Designing a minibinder against a putative pre-16S rRNA nuclease

The starting design is a helical minibinder of 89 residues, modelled against a putative pre-16S rRNA nuclease from Myxococcia. Its first helix lies along the target's helices, while its second reaches a neighboring strand and loop. All structures and binding effects here are inferred by computation rather than observed.

Target sequence: MPRRVVAVDLGTRRMGVAVTDGLGLTAQPHATIERHGGQRDLDAIAAVVKQFDAERVVLGLPLDPEGRAGRAARSAEAFAERLRAVLTVPVEMIDESFSTVEATEVLLAADMSREKRKQVIDRVAAAIILQRWLAARPVLPESAP

Starting binder: NKEDDDQAAIYAVLLYQSRRNKEKVKKLSDKEIEKLVDLIIDEVKKTYPKASKKFLKKLKKRYIKVLKLMKKNGGNLPLRIFKEIMKGV

Structure prediction before any mutation:
């Protein structure tokens, strides 16, 4: 059975977390974690990795609309390096451009109130990031990397 | 409440995923669609063990209907039609 993958949508105040199902078919929204900074944030993600026995973390890279890495992207890259230092599994970054817009559109289609959208938007955005990762990887035999 | 929020998030992500997998959906028979949805519902239950039986039954019915309509429409499902399906179920 494929091992799970954890995706993180790294915001300033919160982190959205999603996980693949046990078959690697779907990205499931899992949690919204409040950020406190420093080691606490790293420990929170490490706990999710341990909970699901994840083989990989996928972290969103917040590029500007022109595709350039600004302050937010550099902060996410620094966070990724700190994560790599505390995890035994790889941390991969993926372009998260427009993931929040897509999450909003999908939540509106599901007929969610503004209040409910605020409660779930971060983990839905993380699930969208994870689905992008699932769609982009080649479909290979189980011996593939 | 929190259960309703989790259920809404699951619906939203499944809608997103079905749209991105439209080419694969086009190739499935109706029977294969039903089997696929059963498999997905089993995985949702494992990931969200507190999900009610009523919610899982509604999710299965709605998702089968969405995928079958996508197949008939060449892999496309306009958001307006999806909203109508969610209202009627």
């Amino acid at each position: 059975m494929p091992r799970r993958v954890v995706a993180v949508d790294l915001g300033t105040r919160r982190m959205g977390v999603a996980v693949t199902d046990g078959l690697g078919l779907t990205a499931q929204p899992h949690a919204t974690i409040e950020r406190h900074g420093g080691q606490r944030d790293l420990d929170a993600i490490a706990a999710v990795v341990k909970q699901f026995d994840a083989e990989r973390v996928v972290l969103g890279l917040p590029l500007d609309p022109e595709g350039r890495a600004g302050r937010a992207a550099r902060s996410a890259e620094a966070f990724a390096e700190r994560l790599r230092a505390v995890l035994t599994v790889p941390v991969e970054m993926i372009d998260e451009s427009f993931s929040t817009v897509e999450a909003t559109e999908v939540l509106l289609a599901a007929d969610m109130s503004r209040e409910k959208r605020k409660q779930v938007i971060d983990r839905v955005a993380a699930a969208i990031i994870l689905q992008r990762w699932l769609a982009a990887r080649p479909v290979l035999p189980e011996s593939a990397p | 409440n929190k259960e309703d929020d989790d259920q809404a998030a699951i619906y939203a992500v499944l809608l997103y995923q079905s749209r991105r997998n439209k080419e694969k959906v086009k190739k499935l028979s109706d029977k294969e669609i039903e089997k696929l949805v059963d498999l997905i519902i089993d995985e949702v239950k494992k990931t969200y063990p507190k999900a009610s039986k009523k919610f899982l039954k509604k999710l299965k019915k709605r998702y089968i209907k969405v995928l079958k309509l996508m197949k008939k429409n060449g892999g496309n499902l306009p958001l307006r039609i999806f909203k109508e399906i969610m209202k009627g179920v």

On the binder's first helix, Ala9 and Val13 cover a hydrophobic patch formed by target Pro29, Val120 and Val124, and Asp6 pairs with target Arg123. The second helix meets the target loop around Asp21 and Leu23, and the fourth rests on target Ala109.

Round 1 tries p.Lys83Arg in the fourth helix, where the lysine lies against target Ala109. Predicted binding is essentially unchanged, so the starting design stays. Arginine also reaches target Asp111, apparently to little effect.

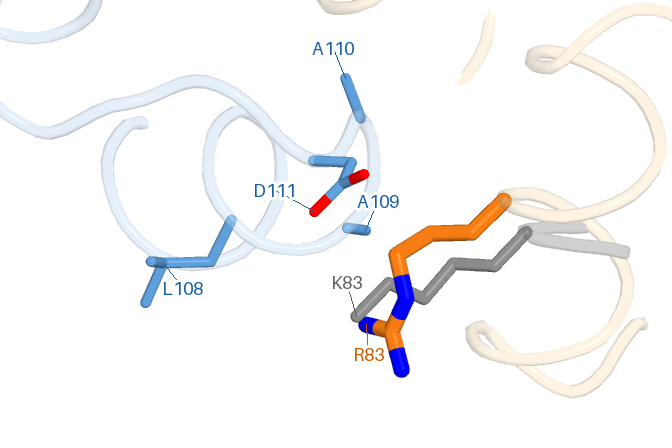
The p.Lys83Arg site, with the old side chain gray, the new one orange, and target residues including Ala109 and Asp111 blue. Each close-up shows one of several predicted models, with close polar atoms joined by dashes; some don't hold up in repeat predictions, and the text doesn't count them.

Round 2 combines p.Asp4Glu and p.Asp5Asn in the first helix with p.Leu39Tyr in the second. Asp4 grazes target Lys116, Asp5 sits against target Gln119 and Val120, and Leu39 meets target Leu23. The combination ranks better and becomes the best design so far. Glu4 forms a salt bridge with Lys116, Asn5 keeps the same neighbors, and Tyr39 hydrogen bonds to target Asp21 and the loop backbone. Longer reach at positions 4 and 39 may help, but the contributions cannot be separated.

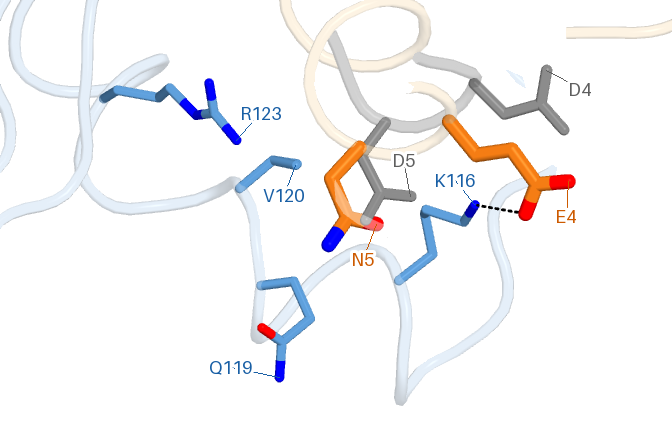
Mutations p.Asp4Glu and p.Asp5Asn beside target Lys116, Gln119, Val120 and Arg123.

Round 3 makes p.Thr47Val in the second helix, where threonine touches target Gln28 and Phe52. The mutation is computed to be favorable and is carried forward. Valine contacts target Val19, Gln28 and His30. Swapping a hydroxyl for a methyl preserves the branched shape and probably suits this partly hydrophobic strand surface.

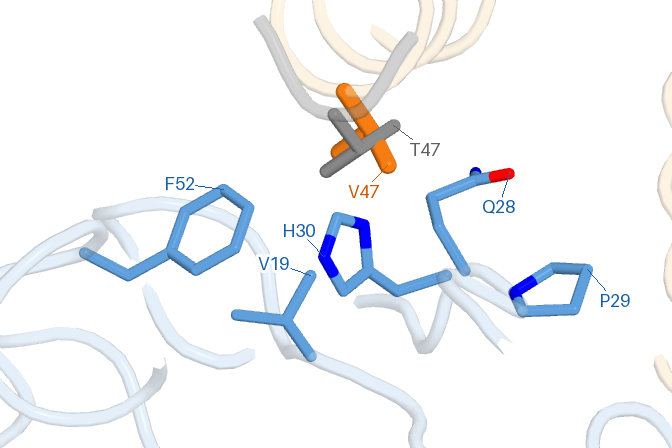
Mutation p.Thr47Val among target Val19, Gln28, His30 and Phe52.

Round 4 brings together p.Tyr16Phe, p.Leu28Tyr and p.Lys46Leu. In the first helix, Tyr16 lies against target Val106, Ile128 and Gln131. Leu28, in a loop, has no consistent partner, and Lys46, in the second helix, sits near the like charge of target Arg4. The variant is predicted to bind worse and is dropped. The binder shifts, and Phe16 loses Ile128. Any relief of repulsion at position 46 seems outweighed, though no single mutation can be blamed.

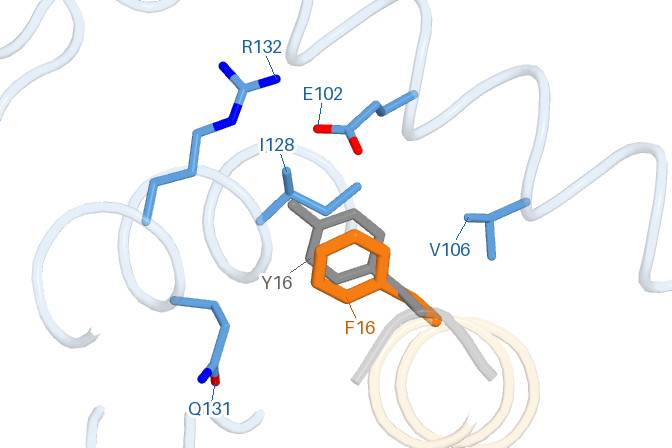
Mutation p.Tyr16Phe with target Glu102, Val106, Ile128 and Gln131.

Round 5 tests p.Tyr39Glu, replacing the ring that hydrogen bonds to target Asp21 and leans on Leu23 in the same loop. Predicted binding is much weaker, and tyrosine stays. Glutamate only brushes Leu23, so the likely costs are lost packing and a negative charge near Asp21.

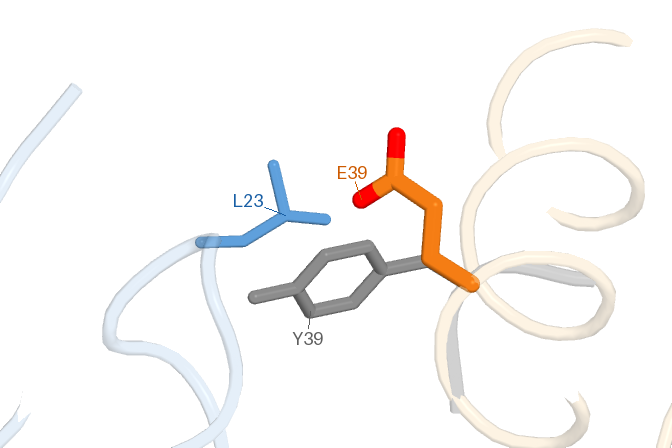
Mutation p.Tyr39Glu near target Leu23, with the old binder laid onto the new pose.

Round 6 puts p.Tyr39Ser at the same contact with target Asp21 and Leu23. It is strongly disfavored by the calculation and is set aside. Serine hardly reaches Leu23, and since it is neutral, losing the large side chain appears costly even without charge repulsion.

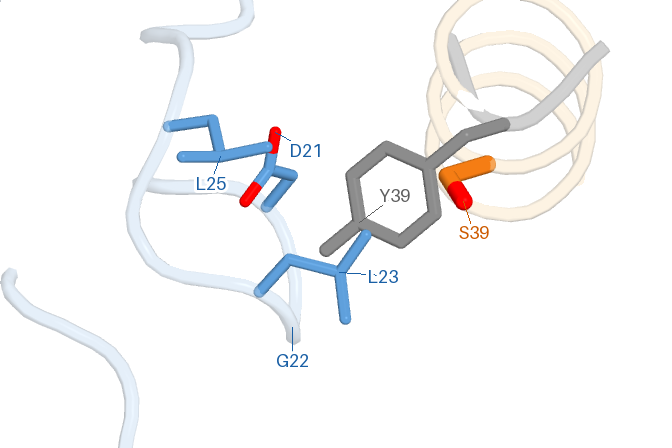
Mutation p.Tyr39Ser beside target Asp21, Gly22, Leu23 and Leu25.

Round 7 introduces p.Ala9Gln, where the first helix presses against target Pro29, Val120 and Arg123. It ranks far worse, so alanine remains. Glutamine still touches Pro29 and Val120, but binder Asp6 loses its salt bridge to Arg123. There is probably too little room for a long polar side chain without disturbing its neighbors.

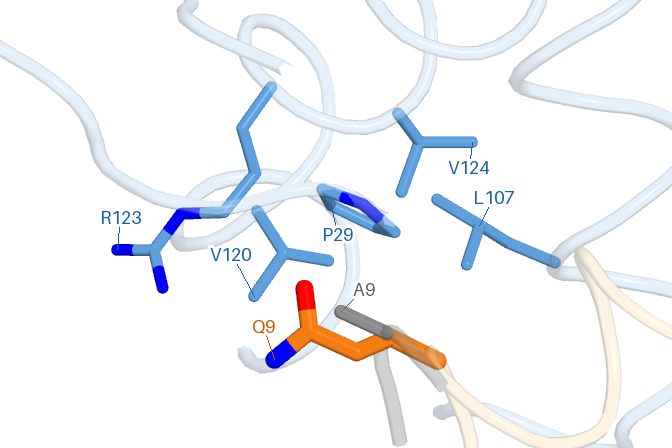
Mutation p.Ala9Gln among target Pro29, Val120, Arg123 and Val124.

Round 8 uses p.Asp6Glu to lengthen the acid paired with target Arg123. The change is computed to be unfavorable and is not kept. The salt bridge survives, but binder Ala9 loses target Pro29 and binder Asn5 loses target Val120. Accommodating the extra methylene may unsettle the helix's packing.

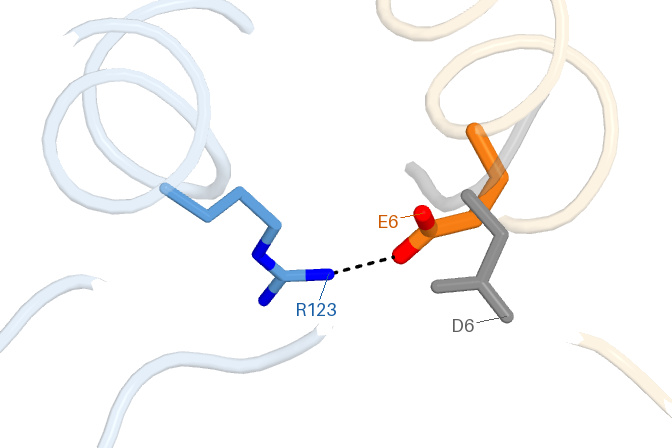
Mutation p.Asp6Glu with target Arg123.

Round 9 tries p.Val47Leu, where valine rests on target Val19, Gln28 and His30. Predicted binding is weaker, and valine is retained. Leucine trades His30 for target Phe52. Taken with the threonine comparison, this suggests a site that prefers a side chain both nonpolar and compact.

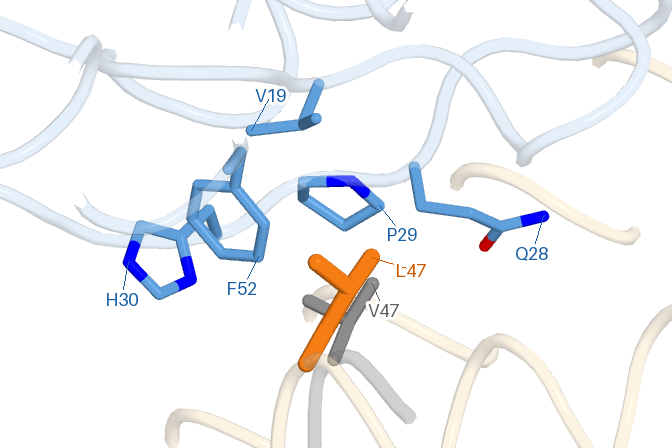
Mutation p.Val47Leu among target Val19, Gln28, His30 and Phe52.

Round 10 combines p.Ala12Leu and p.Gln17Lys in the first helix with p.Tyr39Lys. Ala12 lightly contacts a hydrophobic patch including target Leu107 and Val124, Gln17 hydrogen bonds to the target's Gln131 and Ala27 backbone, and Tyr39 holds the target's Asp21 loop. The set ranks worse and is discarded. The binder docks differently, with Leu12 lacking a steady partner, Lys17 against target Glu102 and Val106, and Lys39 on target Leu23 alone. Crowding or lost hydrogen bonds could each be responsible.

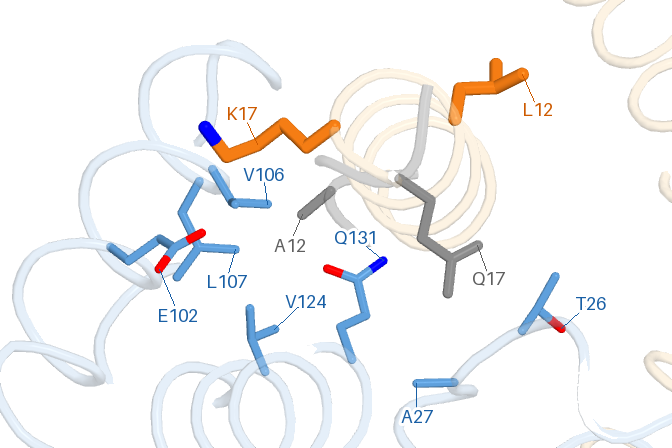
Mutations p.Gln17Lys and p.Ala12Leu with target Ala27, Glu102, Val106, Val124 and Gln131.

Round 11 makes p.Arg20Gly, removing a first-helix side chain that only skims target Glu102. The variant is predicted to bind far worse, and arginine stays. No reliable placement on the target emerges. So light a contact hardly explains this, but glycine's flexibility may destabilize the helix.

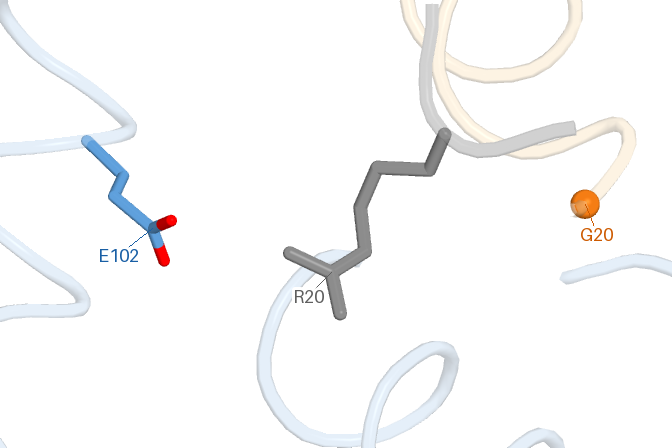
Mutation p.Arg20Gly near target Glu102, with the variant laid onto the earlier pose.

Round 12 groups p.Ala8Pro, p.Leu15Phe and p.Glu32Ile. In the first helix, Ala8 touches target Met112 and Lys116, and Leu15 touches target Val106 and Ala109. Glu32, in the second, makes no lasting target contact. The group is disfavored by the calculation and left behind. Pro8 keeps only Met112, and neither Phe15 nor Ile32 settles on the target. Helix strain from proline and lost leucine packing are both plausible causes.

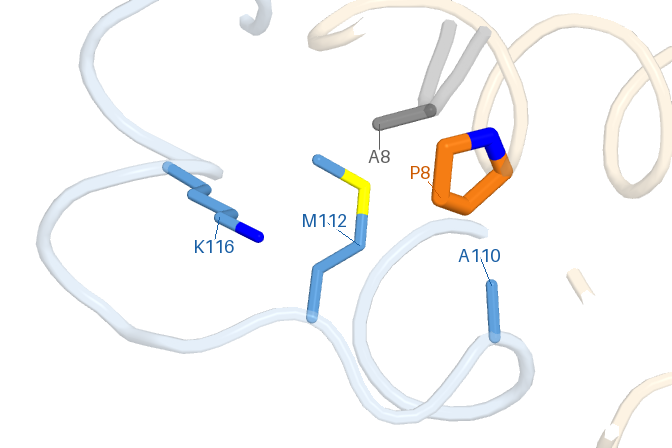
Mutation p.Ala8Pro beside target Ala110, Met112 and Lys116.

Round 13 tests p.Asp6Trp at the salt bridge with target Arg123. Predicted binding is much weaker, so aspartate remains. Tryptophan makes only glancing contact with the arginine, suggesting that aromatic bulk cannot replace the charge pair.

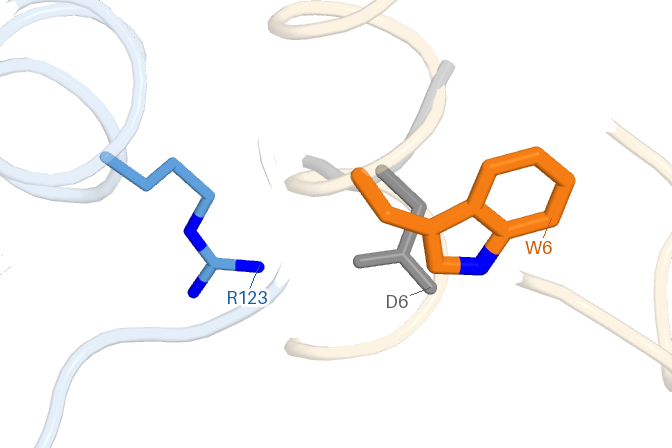
Mutation p.Asp6Trp with target Arg123.

Round 14 makes p.Ile10Leu in the first helix, where isoleucine just reaches target Pro29. It ranks about the same and is not adopted. Leucine sits more firmly on Pro29, but binder Gln17 loses its hydrogen bonds to the target, so gains and losses may cancel.

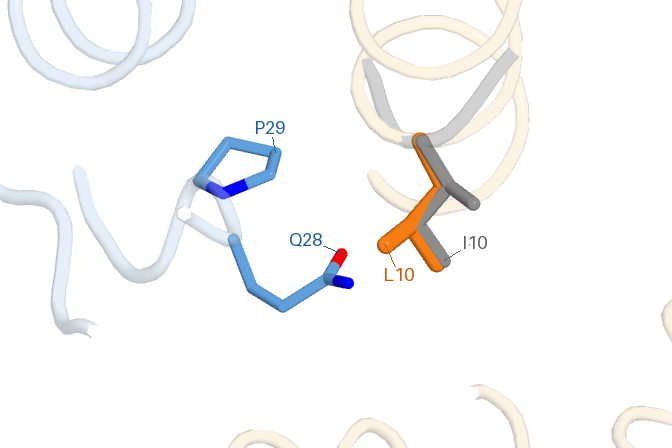
Mutation p.Ile10Leu beside target Gln28 and Pro29.

Round 15 tries p.Tyr48Phe in the loop after the second helix. The tyrosine lies on target Pro29 and hydrogen bonds to its backbone and to target Arg123. Predicted binding is much stronger, making this the best design so far. Phe48 contacts target Pro29 and His30, while binder Asn5 and Tyr16 gain hydrogen bonds to target Lys116 and Glu102, respectively. Perhaps the hydroxyl's bonds do not repay the cost of stripping away its water, or its removal lets the first helix seat better.

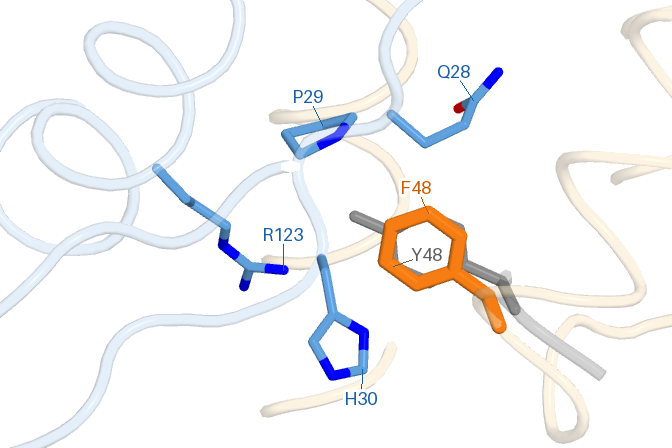
Mutation p.Tyr48Phe among target Gln28, Pro29, His30 and Arg123.

Round 16 combines p.Asp6Ser, p.Glu43Arg and p.Lys83Met, in the first, second and fourth helices. The old residues form salt bridges with target Arg123, Arg4 and Asp111, respectively. The set is computed to be strongly unfavorable and is dropped. The binder has no dependable docked position, so new contacts cannot be assigned. Losing these charge pairs together is a likely cause, though their shares are unknown.

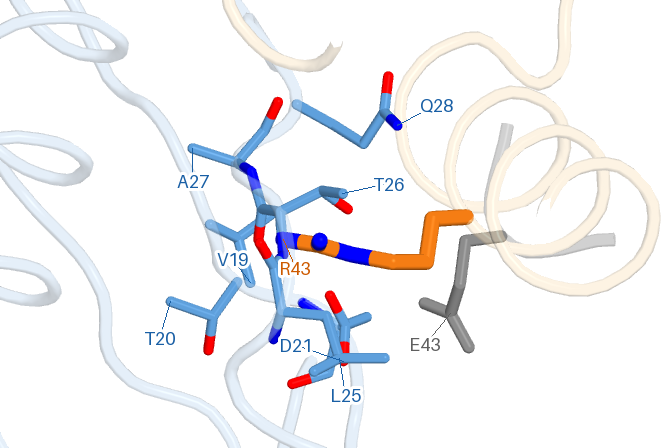
Mutation p.Glu43Arg near target Val19, Asp21, Thr26 and Gln28, with the variant laid onto the earlier pose.

Round 17 tests p.Tyr39Arg, where tyrosine hydrogen bonds to the target's Asp21 and Leu23 backbone and also touches its Leu25. Predicted binding is about level, and tyrosine stays. Arginine rests on Leu25 without those hydrogen bonds. The contacts do not fully explain this tolerance, but a long side chain with a flat, positive end may suit a loop that is both hydrophobic and acidic.

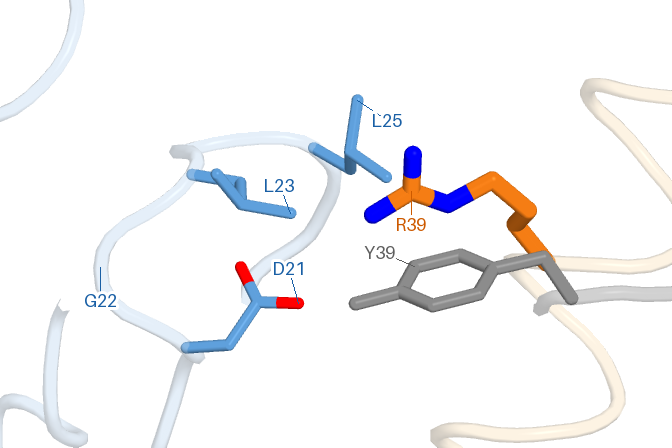
Mutation p.Tyr39Arg beside target Asp21, Gly22, Leu23 and Leu25.

The best design overall carries p.Asp4Glu, p.Asp5Asn, p.Leu39Tyr, p.Thr47Val and p.Tyr48Phe. It is predicted to bind far better than the start, with a confidently modelled interface.

Final binder: NKEENDQAAIYAVLLYQSRRNKEKVKKLSDKEIEKLVDYIIDEVKKVFPKASKKFLKKLKKRYIKVLKLMKKNGGNLPLRIFKEIMKGV

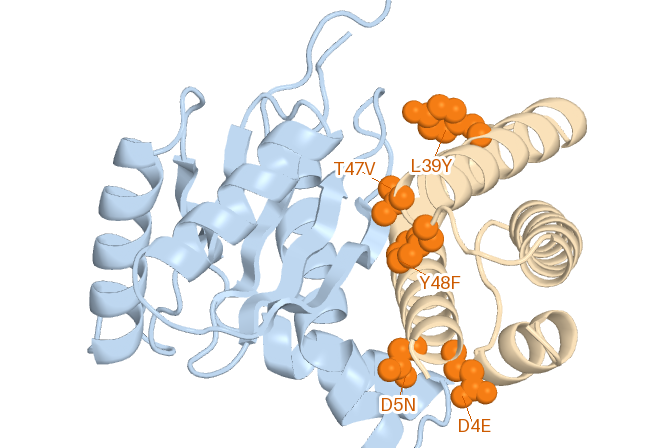
The final complex, with the target pale blue, the binder pale orange and the side chains that differ from the start as orange spheres.

Against this target, the predictions favor an intact first helix with a closely fitting nonpolar face: a small Ala9, flanked in the final model by Ala8, Ala12, Val13 and Leu15. Around that face, the short acid at binder position 6 suits target Arg123, while binder Glu4, Arg20, Glu43 and Lys83 pair with target Lys116, Glu102, Arg4 and Asp111. Along the target's loop and strands, the calculations prefer a large tyrosine or arginine at binder position 39, a compact valine at 47 and, most markedly, phenylalanine over tyrosine at 48. They argue against glutamine at 9, larger replacements for Asp6, serine or glutamate at 39, leucine at 47 and glycine at 20.